Antibody recognition of translation initiation factor IF-1

The target was translation initiation factor IF-1 from the Patescibacteria group: MSDQKQKEDGTIIDALPDTKFKVKLNDGREILAYLAGKMRINYIKVMIGDKVTLELSPDGTKGRIIFRK

The starting antibody Fv, numbered sequentially along VH and along VL, was: VH: QVQLQQSGPGLVKPSQTLSLTCGISGDSITSLDSKWNWLRQSPSRGLEWLGRTYYLYKWRNDYAVSMKSRITINPDTSRNQFSLQLNSVTPEDTAVYYCARLYLLDEENLVFAFDVWGRGTLVTVSS VL: QSVLTQPPSASGTPGQRVTISCSGSSSLSGIKYINWYQQVPGKPPKLLIYYNSKRPSGVSDRFSGSKSGTSASLAISGLQSEDEADYYCEAYDGSLRAQVFGGGTKLTVL

This is the structural model for those sequences.
């Protein structure tokens, strides 16, 4: 099975409607990411340029932002 | 509601190229939450994923390792459809072929599933 | 060979509860979730369960699913004749960058 980590780091490069974001992962991939519900409930906001930690879908094409660094 | 409409010939001679088309209604082929897949099914092999195309800021493809040397899946944005081309077919490629949408059903948990399927096309490879 | 293993057949009588297993090899220990599909003869597969246990709209609550580690189970309670179908589990395999299906289970209602 793959050795890929469940979590990855990236930088927000665009803000999209409905709390979605374009994120550039440290390996250069650009993905669509969603702000995790726990962050929304706690009113934690992110903006373009923020460094974030994400959980990725199994195929690595979608992410859930779980921390703002 | 999303529907998939398959078309293409049901008989192909050995060594030729199998070519199928899947039209999409109710969704856009460029939807960021959708991936467009071809699968096939035969008694001996069961249900087998062949590959996909999808748009995520650029067009991307994933192909089954067993098929990589022979398969091409292309989008056609102007007609909102995608195609399958499988080169150099043999009788072992005889199967019912399906197109299907792999859709992000649960954004919070990042879950994809095949939620919409075409009706299937029986393709027979025979002299 | 299939990386998801299902029994080739299962059976029950009307009203009974039946379970169908799906297990991955140790090479698939990173499987995050399993989906299940029902295929009635002559028709395409239909999504039955996603994310191990969730039902899409229109699927009876007689169908339930669970997952523990690399093993998953589909349960059908109150078995009915129209439940006679093939059942497939499915997952994403990160090492193959591919969707993979179990071999399928033919359910017979006696």
């Amino acid at each position: 099975m793959s050795d890929q980590k469940q979590k990855e780091d990236g930088t927000i490069i665009d803000a999209l409607p409905d709390t979605k974001f374009k994120v550039k992962l440290n390996d250069g991939r650009e993905i669509l990411a969603y702000l995790a519900g726990k962050m929304r409930i706690n009113y934690i906001k992110v903006m373009i340029g923020d460094k974030v930690t994400l959980e990725l879908s199994p195929d690595g094409t979608k992410g859930r932002i779980i921390f703002r660094k | 509601q999303v529907q998939l409409q398959q078309s293409g010939p049901g008989l192909v001679k050995p060594s030729q190229t199998l070519s199928l088309t899947c039209g999409i209604s109710g969704d856009s082929i460029t939807s960021l939450d959708s991936k467009w897949n071809w699968l096939r099914q035969s008694p001996s092999r069961g249900l087998e994923w062949l590959g996909r195309t999808y748009y995520l800021y650029k067009w991307r493809n994933d192909y089954a390792v067993s098929m990589k040397s022979r398969i091409t899946i292309n989008p056609d944005t102007s007609r909102n459809q995608f195609s399958l081309q499988l080169n150099s077919v043999t009788p072992e490629d005889t199967a019912v072929y399906y197109c299907a949408r792999l859709y992000l059903l649960d954004e919070e948990n990042l879950v994809f599933a095949f939620d919409v399927w075409g009706r299937g096309t029986l393709v027979t490879v025979s002299s | 060979q299939s990386v998801l293993t299902q029994p080739p057949s299962a059976s029950g009588t009307p009203g009974q509860r039946v379970t169908i297993s799906c297990s991955g090899s140790s090479s698939l220990s990173g499987i995050k979730y399993i989906n299940w599909y029902q295929q009635v003869p002559g028709k395409p597969p239909k999504l039955l369960i996603y994310y191990n246990s969730k039902r899409p709209s229109g699927v009876s609550d007689r169908f339930s699913g669970s997952k523990s580690g690399t093993s998953a189970s589909l349960a059908i309670s109150g078995l009915q004749s129209e439940d006679e179908a093939d059942y497939y589990c499915e997952a994403y395999d990160g090492s193959l960058r591919a969707q993979v299906f179990g071999g399928g289970t033919k359910l017979t209602v006696l």

All structures and effects on binding described here came from computational prediction, not from measurement.

The first candidate combined VH Y54→R and F112→Y with VL G30→N and K32→R. Predicted affinity fell sharply from the starting design, which remained the baseline. VH Y54 in CDR-H2 had packed against target T61, VH F112 in CDR-H3 against K62, and VL K32 in CDR-L1 against P58, while VL G30 had no steady contact. The candidate could not be placed reliably on the target, so the cause stayed unresolved.

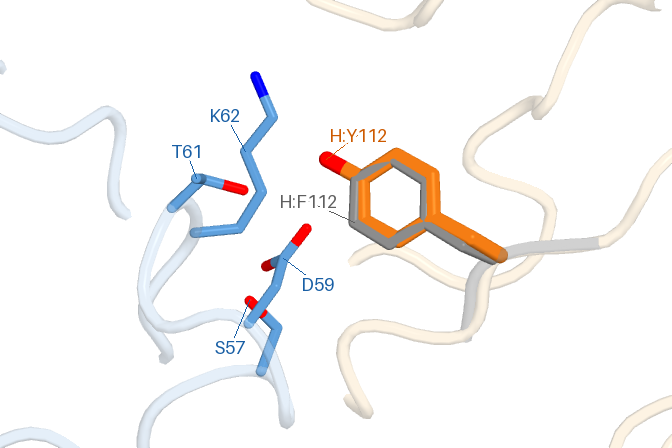
VH F112→Y overlaid on the earlier pose near target S57, D59, T61 and K62, with the old side chain gray, the new one orange and target residues blue. Each close-up shows one of several predicted models, with close polar atoms joined by dashes; the text follows the consensus of the predictions, so the two can differ.

Pairing VH Y57→F with VL I34→V raised predicted affinity greatly. In CDR-H2, tyrosine 57 had rested on target strand residues K22, E30 and I31. Phenylalanine lay against L16, K22, I31 and L32, suggesting that a ring without a hydroxyl better suited this largely hydrophobic patch. VH R52 also gained a salt bridge to target D59. VL position 34 made no steady contact either way, though its contribution could not be excluded. Both replacements entered the baseline.

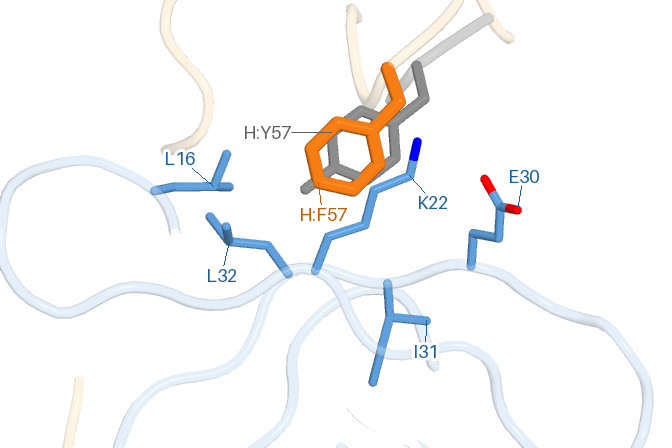
VH Y57→F beside target L16, K22, E30, I31 and L32.

The next candidate carried VH R60→Y and F112→Q with VL K32→G and G94→R, and was predicted to boost binding. At VH 112, packing on target K62 gave way to a hydrogen bond with D59, a natural partner for an amide donor. VH Y60 lost the arginine's hydrogen bond to the target E30 backbone. VL G32 gave up contacts with target Q4 and P58, while VL R94 in CDR-L3 grazed Q4, Q6 and P58. No replacement could be credited alone, and all four were carried forward.

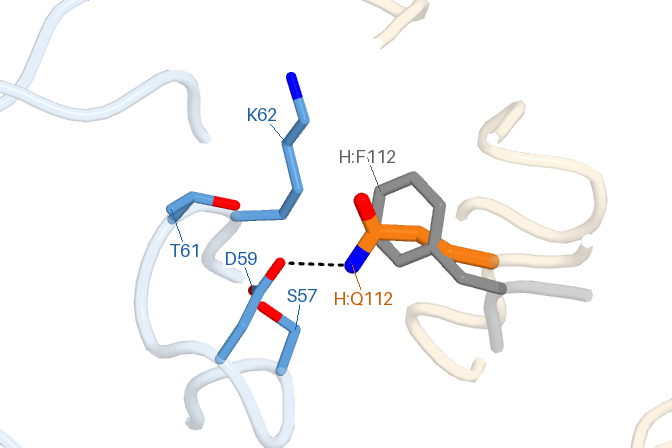
VH F112→Q with target S57, D59, T61 and K62.

With VL Y92→L alone, predicted affinity dropped steeply, and the baseline stood. Leucine at this CDR-L3 position still packed on target loop residues P58 and D59. However, the VH R52 salt bridge to D59 disappeared, and VL R97 gained a hydrogen bond to the D59 backbone. Aromatic rings stack well on proline, and the tyrosine may also have helped organize the neighboring polar contacts.

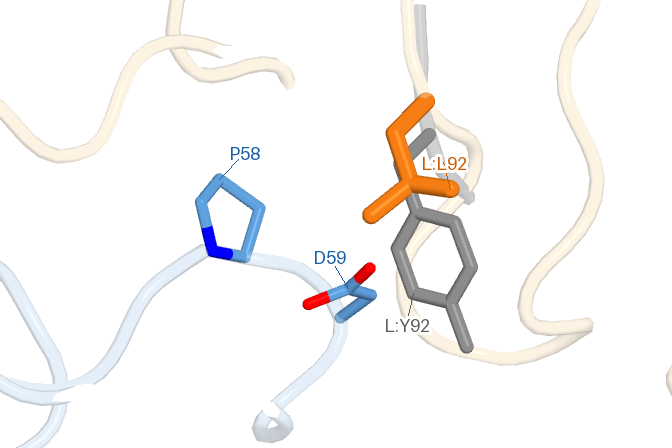
VL Y92→L next to target P58 and D59.

VH K35→E together with VH E107→D was predicted to diminish binding greatly, and neither was kept. VH K35 in CDR-H1 had formed a salt bridge with target D59 while lying close to the like-charged K62. Glutamate reversed this arrangement, pairing with K62 but facing D59, and retained the hydrogen bond to T61. VH Q112 lost its bond to D59, whereas VH D107 still packed on target Y34. Satisfying D59 therefore appeared to matter more than pairing with K62, although the charge reversal was not tested alone.

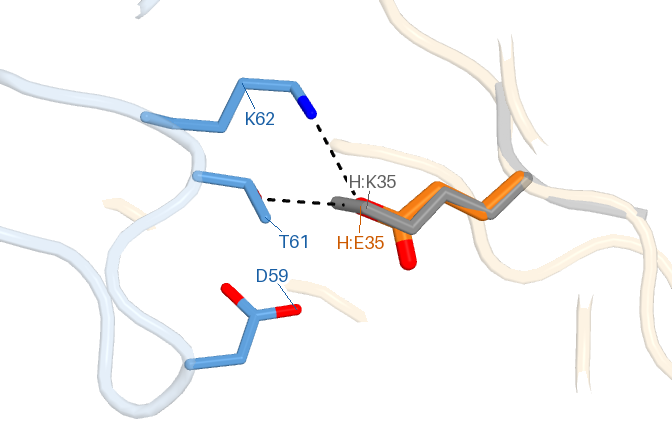
VH K35→E among target D59, T61 and K62.

A candidate bearing VH Y54→R and L110→M showed a large fall in predicted affinity and was set aside. Arginine still packed on target T61. Methionine in CDR-H3 kept the leucine's contacts with target L56, S57, K62, G63 and R64 and also reached K5 and E55. Elsewhere, VH Y60 gained a hydrogen bond to target E30, but VH D33 lost its bond to Y34 and VH K35 its packing on T61. The wider reach may have come at the expense of the CDR-H1 fit.

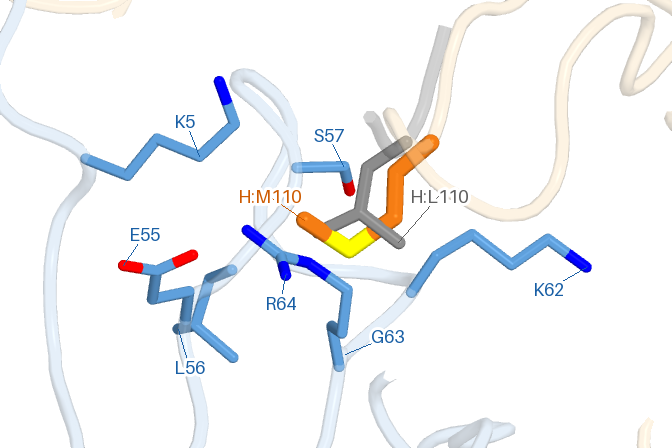
VH L110→M with target K5, E55, L56, S57, K62, G63 and R64.

VH L32→Y and E108→I also lowered predicted affinity substantially, leaving the baseline unchanged. Tyrosine in CDR-H1 preserved both the packing on target L32 and the backbone hydrogen bond to K62. Isoleucine in CDR-H3 kept a backbone bond to target R64, but could not reproduce the glutamate's salt bridge to that residue or its hydrogen bond to the G37 backbone. The bond from VH D33 to target Y34 vanished too. These polar losses offered the likeliest explanation.

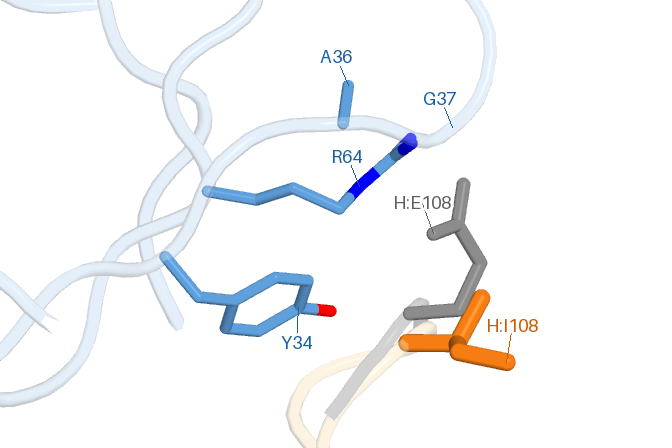
VH E108→I near target Y34, A36, G37 and R64.

The combination of VH L32→Y, D33→P, F57→I and Q112→K was predicted to weaken binding severely and was dropped. No dependable pose emerged. In the baseline, VH D33 formed a salt bridge with target K20 and a hydrogen bond with Y34, neither of which a proline side chain could supply. Isoleucine also removed the ring from the hydrophobic patch, but the individual effects could not be separated.

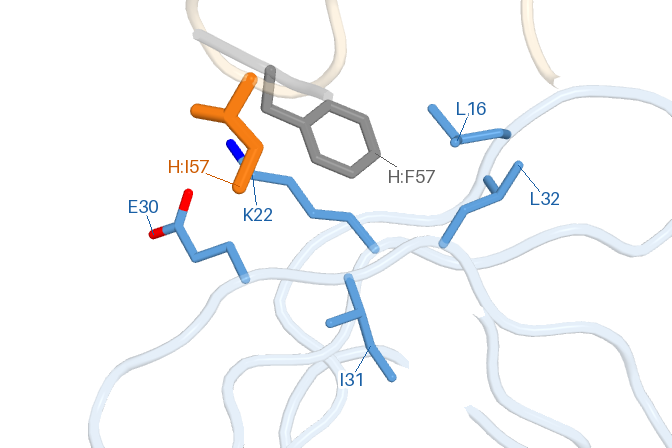
VH F57→I overlaid on the earlier pose beside target L16, K22, E30, I31 and L32.

For VH F57→W, E108→W and Q112→T with VL Y92→H, predicted affinity fell far below the baseline, which was retained. The binding geometry was again uncertain. Tryptophan may have been too bulky for the VH 57 site and offered no charge to pair with target R64 at VH 108. The other replacements altered residues that had contacted target D59 and P58.

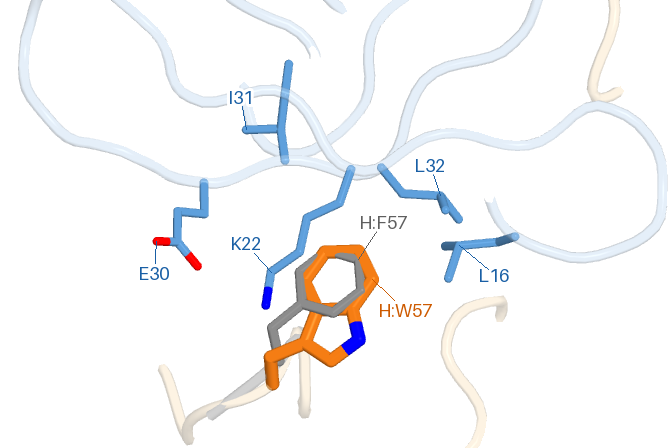
VH F57→W with target L16, K22, E30, I31 and L32.

Another candidate joined VH L32→I, Y54→F and F57→H to VL G32→Q. It was predicted to diminish binding markedly and was not adopted. The old VH residues had packed on target L32, T61 and the patch around I31, respectively, while VL G32 only brushed D3. Polar histidine plausibly suited that patch less well than phenylalanine, but without a trustworthy pose this remained conjecture.

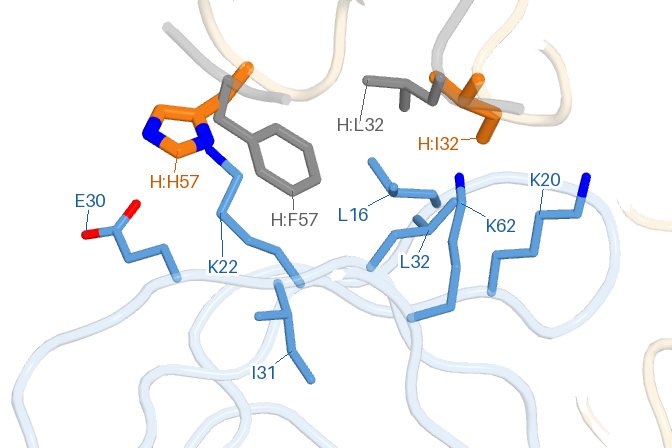
VH F57→H and L32→I near target L16, K20, K22, E30, I31, L32 and K62.

VH D33→V and L56→F, made with VL G30→S and G32→N, brought a steep decline in predicted affinity, so the baseline held. The model settled on no convincing pose. Valine removed the carboxylate that had engaged target K20 and Y34, and phenylalanine added bulk where VH L56 had fitted against I31 and T61. Both VL glycines had made little or no contact, although replacing them could have altered the loop's shape.

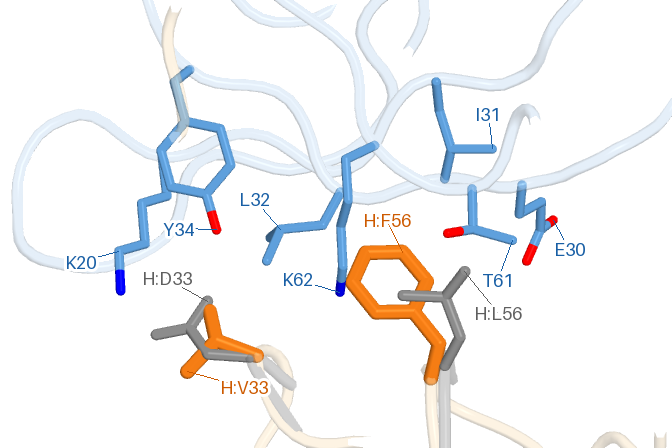
VH L56→F and D33→V overlaid on the earlier pose with target K20, E30, I31, L32, Y34, T61 and K62.

The single replacement VH N109→Q left predicted affinity essentially unchanged. Asparagine at this CDR-H3 position had no steady target contact, and the longer amide only skimmed target K5, apparently too lightly to matter. The baseline kept asparagine.

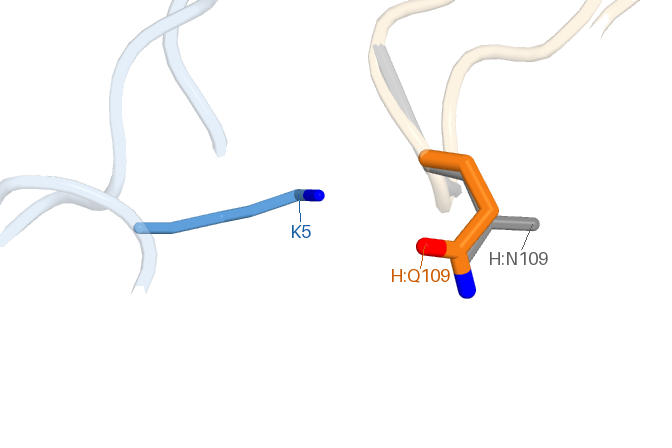
VH N109→Q beside target K5.

On its own, VL N52→F raised predicted affinity. The asparagine in CDR-L2 had made no lasting contact, whereas phenylalanine packed on target M1, a good nonpolar partner for an aromatic ring. VL I31 also gained a backbone-to-backbone hydrogen bond with target S2, and VH N109 and L110 both engaged K5. The ring thus seemed to help settle the target's N-terminal segment against the antibody. This candidate became the baseline.

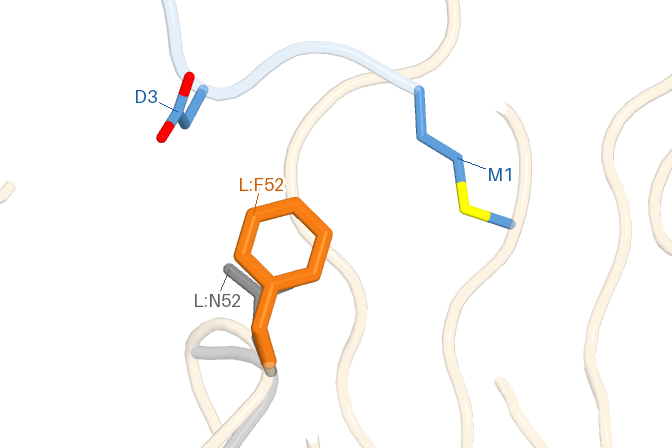
VL N52→F with target M1 and D3.

VH L56→A and Q112→K, combined with VL Y33→D and Y51→G, were predicted to diminish binding greatly and were discarded. VH K112 formed a salt bridge with target D59 and hydrogen bonds with S57 and T61. Against this, VH A56 no longer packed on T61, VL D33 lost the tyrosine's contact with P58, and VL G51 lost light contacts with D3 and K5. VH L104 also left target K62. The lost packing probably outweighed any benefit from the new polar bonds.

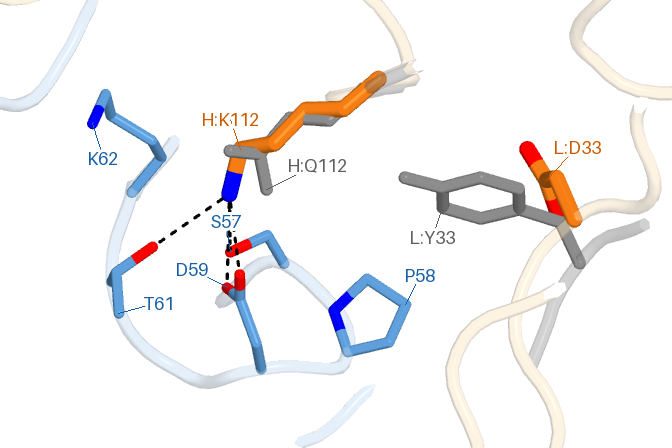
VH Q112→K and VL Y33→D around target S57, P58, D59, T61 and K62.

VH F57→Y and Q112→F with VL V34→I and F52→N restored the starting residues at those positions, and predicted affinity fell sharply. VH Y57 no longer packed on target E30 or I31, VH F112 could not hydrogen bond to D59, and both VL positions lost contact with M1. New salt bridges, from VH D33 to target K62 and from VH E107 to K20, evidently did not compensate. The baseline stayed in place.

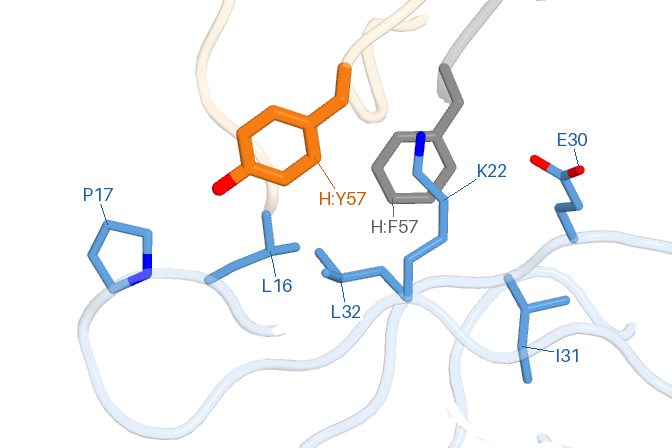
VH F57→Y beside target L16, P17, K22, E30, I31 and L32.

The best design overall carried VH Y57→F, R60→Y and F112→Q with VL K32→G, I34→V, N52→F and G94→R. Its interface was modelled with confidence, and its predicted affinity was far above that of the start.

Its sequence was: VH: QVQLQQSGPGLVKPSQTLSLTCGISGDSITSLDSKWNWLRQSPSRGLEWLGRTYYLFKWYNDYAVSMKSRITINPDTSRNQFSLQLNSVTPEDTAVYYCARLYLLDEENLVQAFDVWGRGTLVTVSS VL: QSVLTQPPSASGTPGQRVTISCSGSSSLSGIGYVNWYQQVPGKPPKLLIYYFSKRPSGVSDRFSGSKSGTSASLAISGLQSEDEADYYCEAYDRSLRAQVFGGGTKLTVL

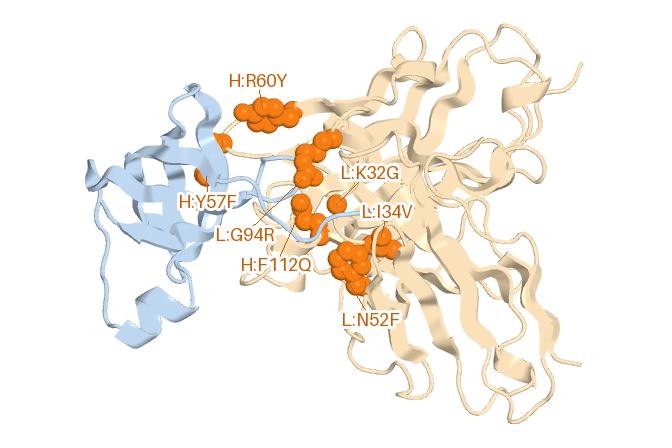
The final complex, with the target pale blue, the antibody pale orange and side chains that differ from the start as orange spheres.

The predictions favored aromatic packing at separate sites on this target: phenylalanine at VH 57 on the L16, I31 and L32 patch, tyrosine at VL 92 against P58, and phenylalanine at VL 52 on M1. Only the last two were isolated by single replacements. Target D59 was best served by positive or hydrogen-donating partners, namely VH K35, R52 and Q112. Acidic VH D33 and E108 complemented target K20 and R64, while VH L32, Y54, L56 and L110 and VL Y33 supplied further packing.

The predictions argued against leucine at VL 92 and, less directly, against a negative charge facing target D59, loss of the VH 33 or 108 carboxylates, and smaller side chains at the T61 and P58 contacts. Added reach or new salt bridges did not rescue candidates that gave up established interactions.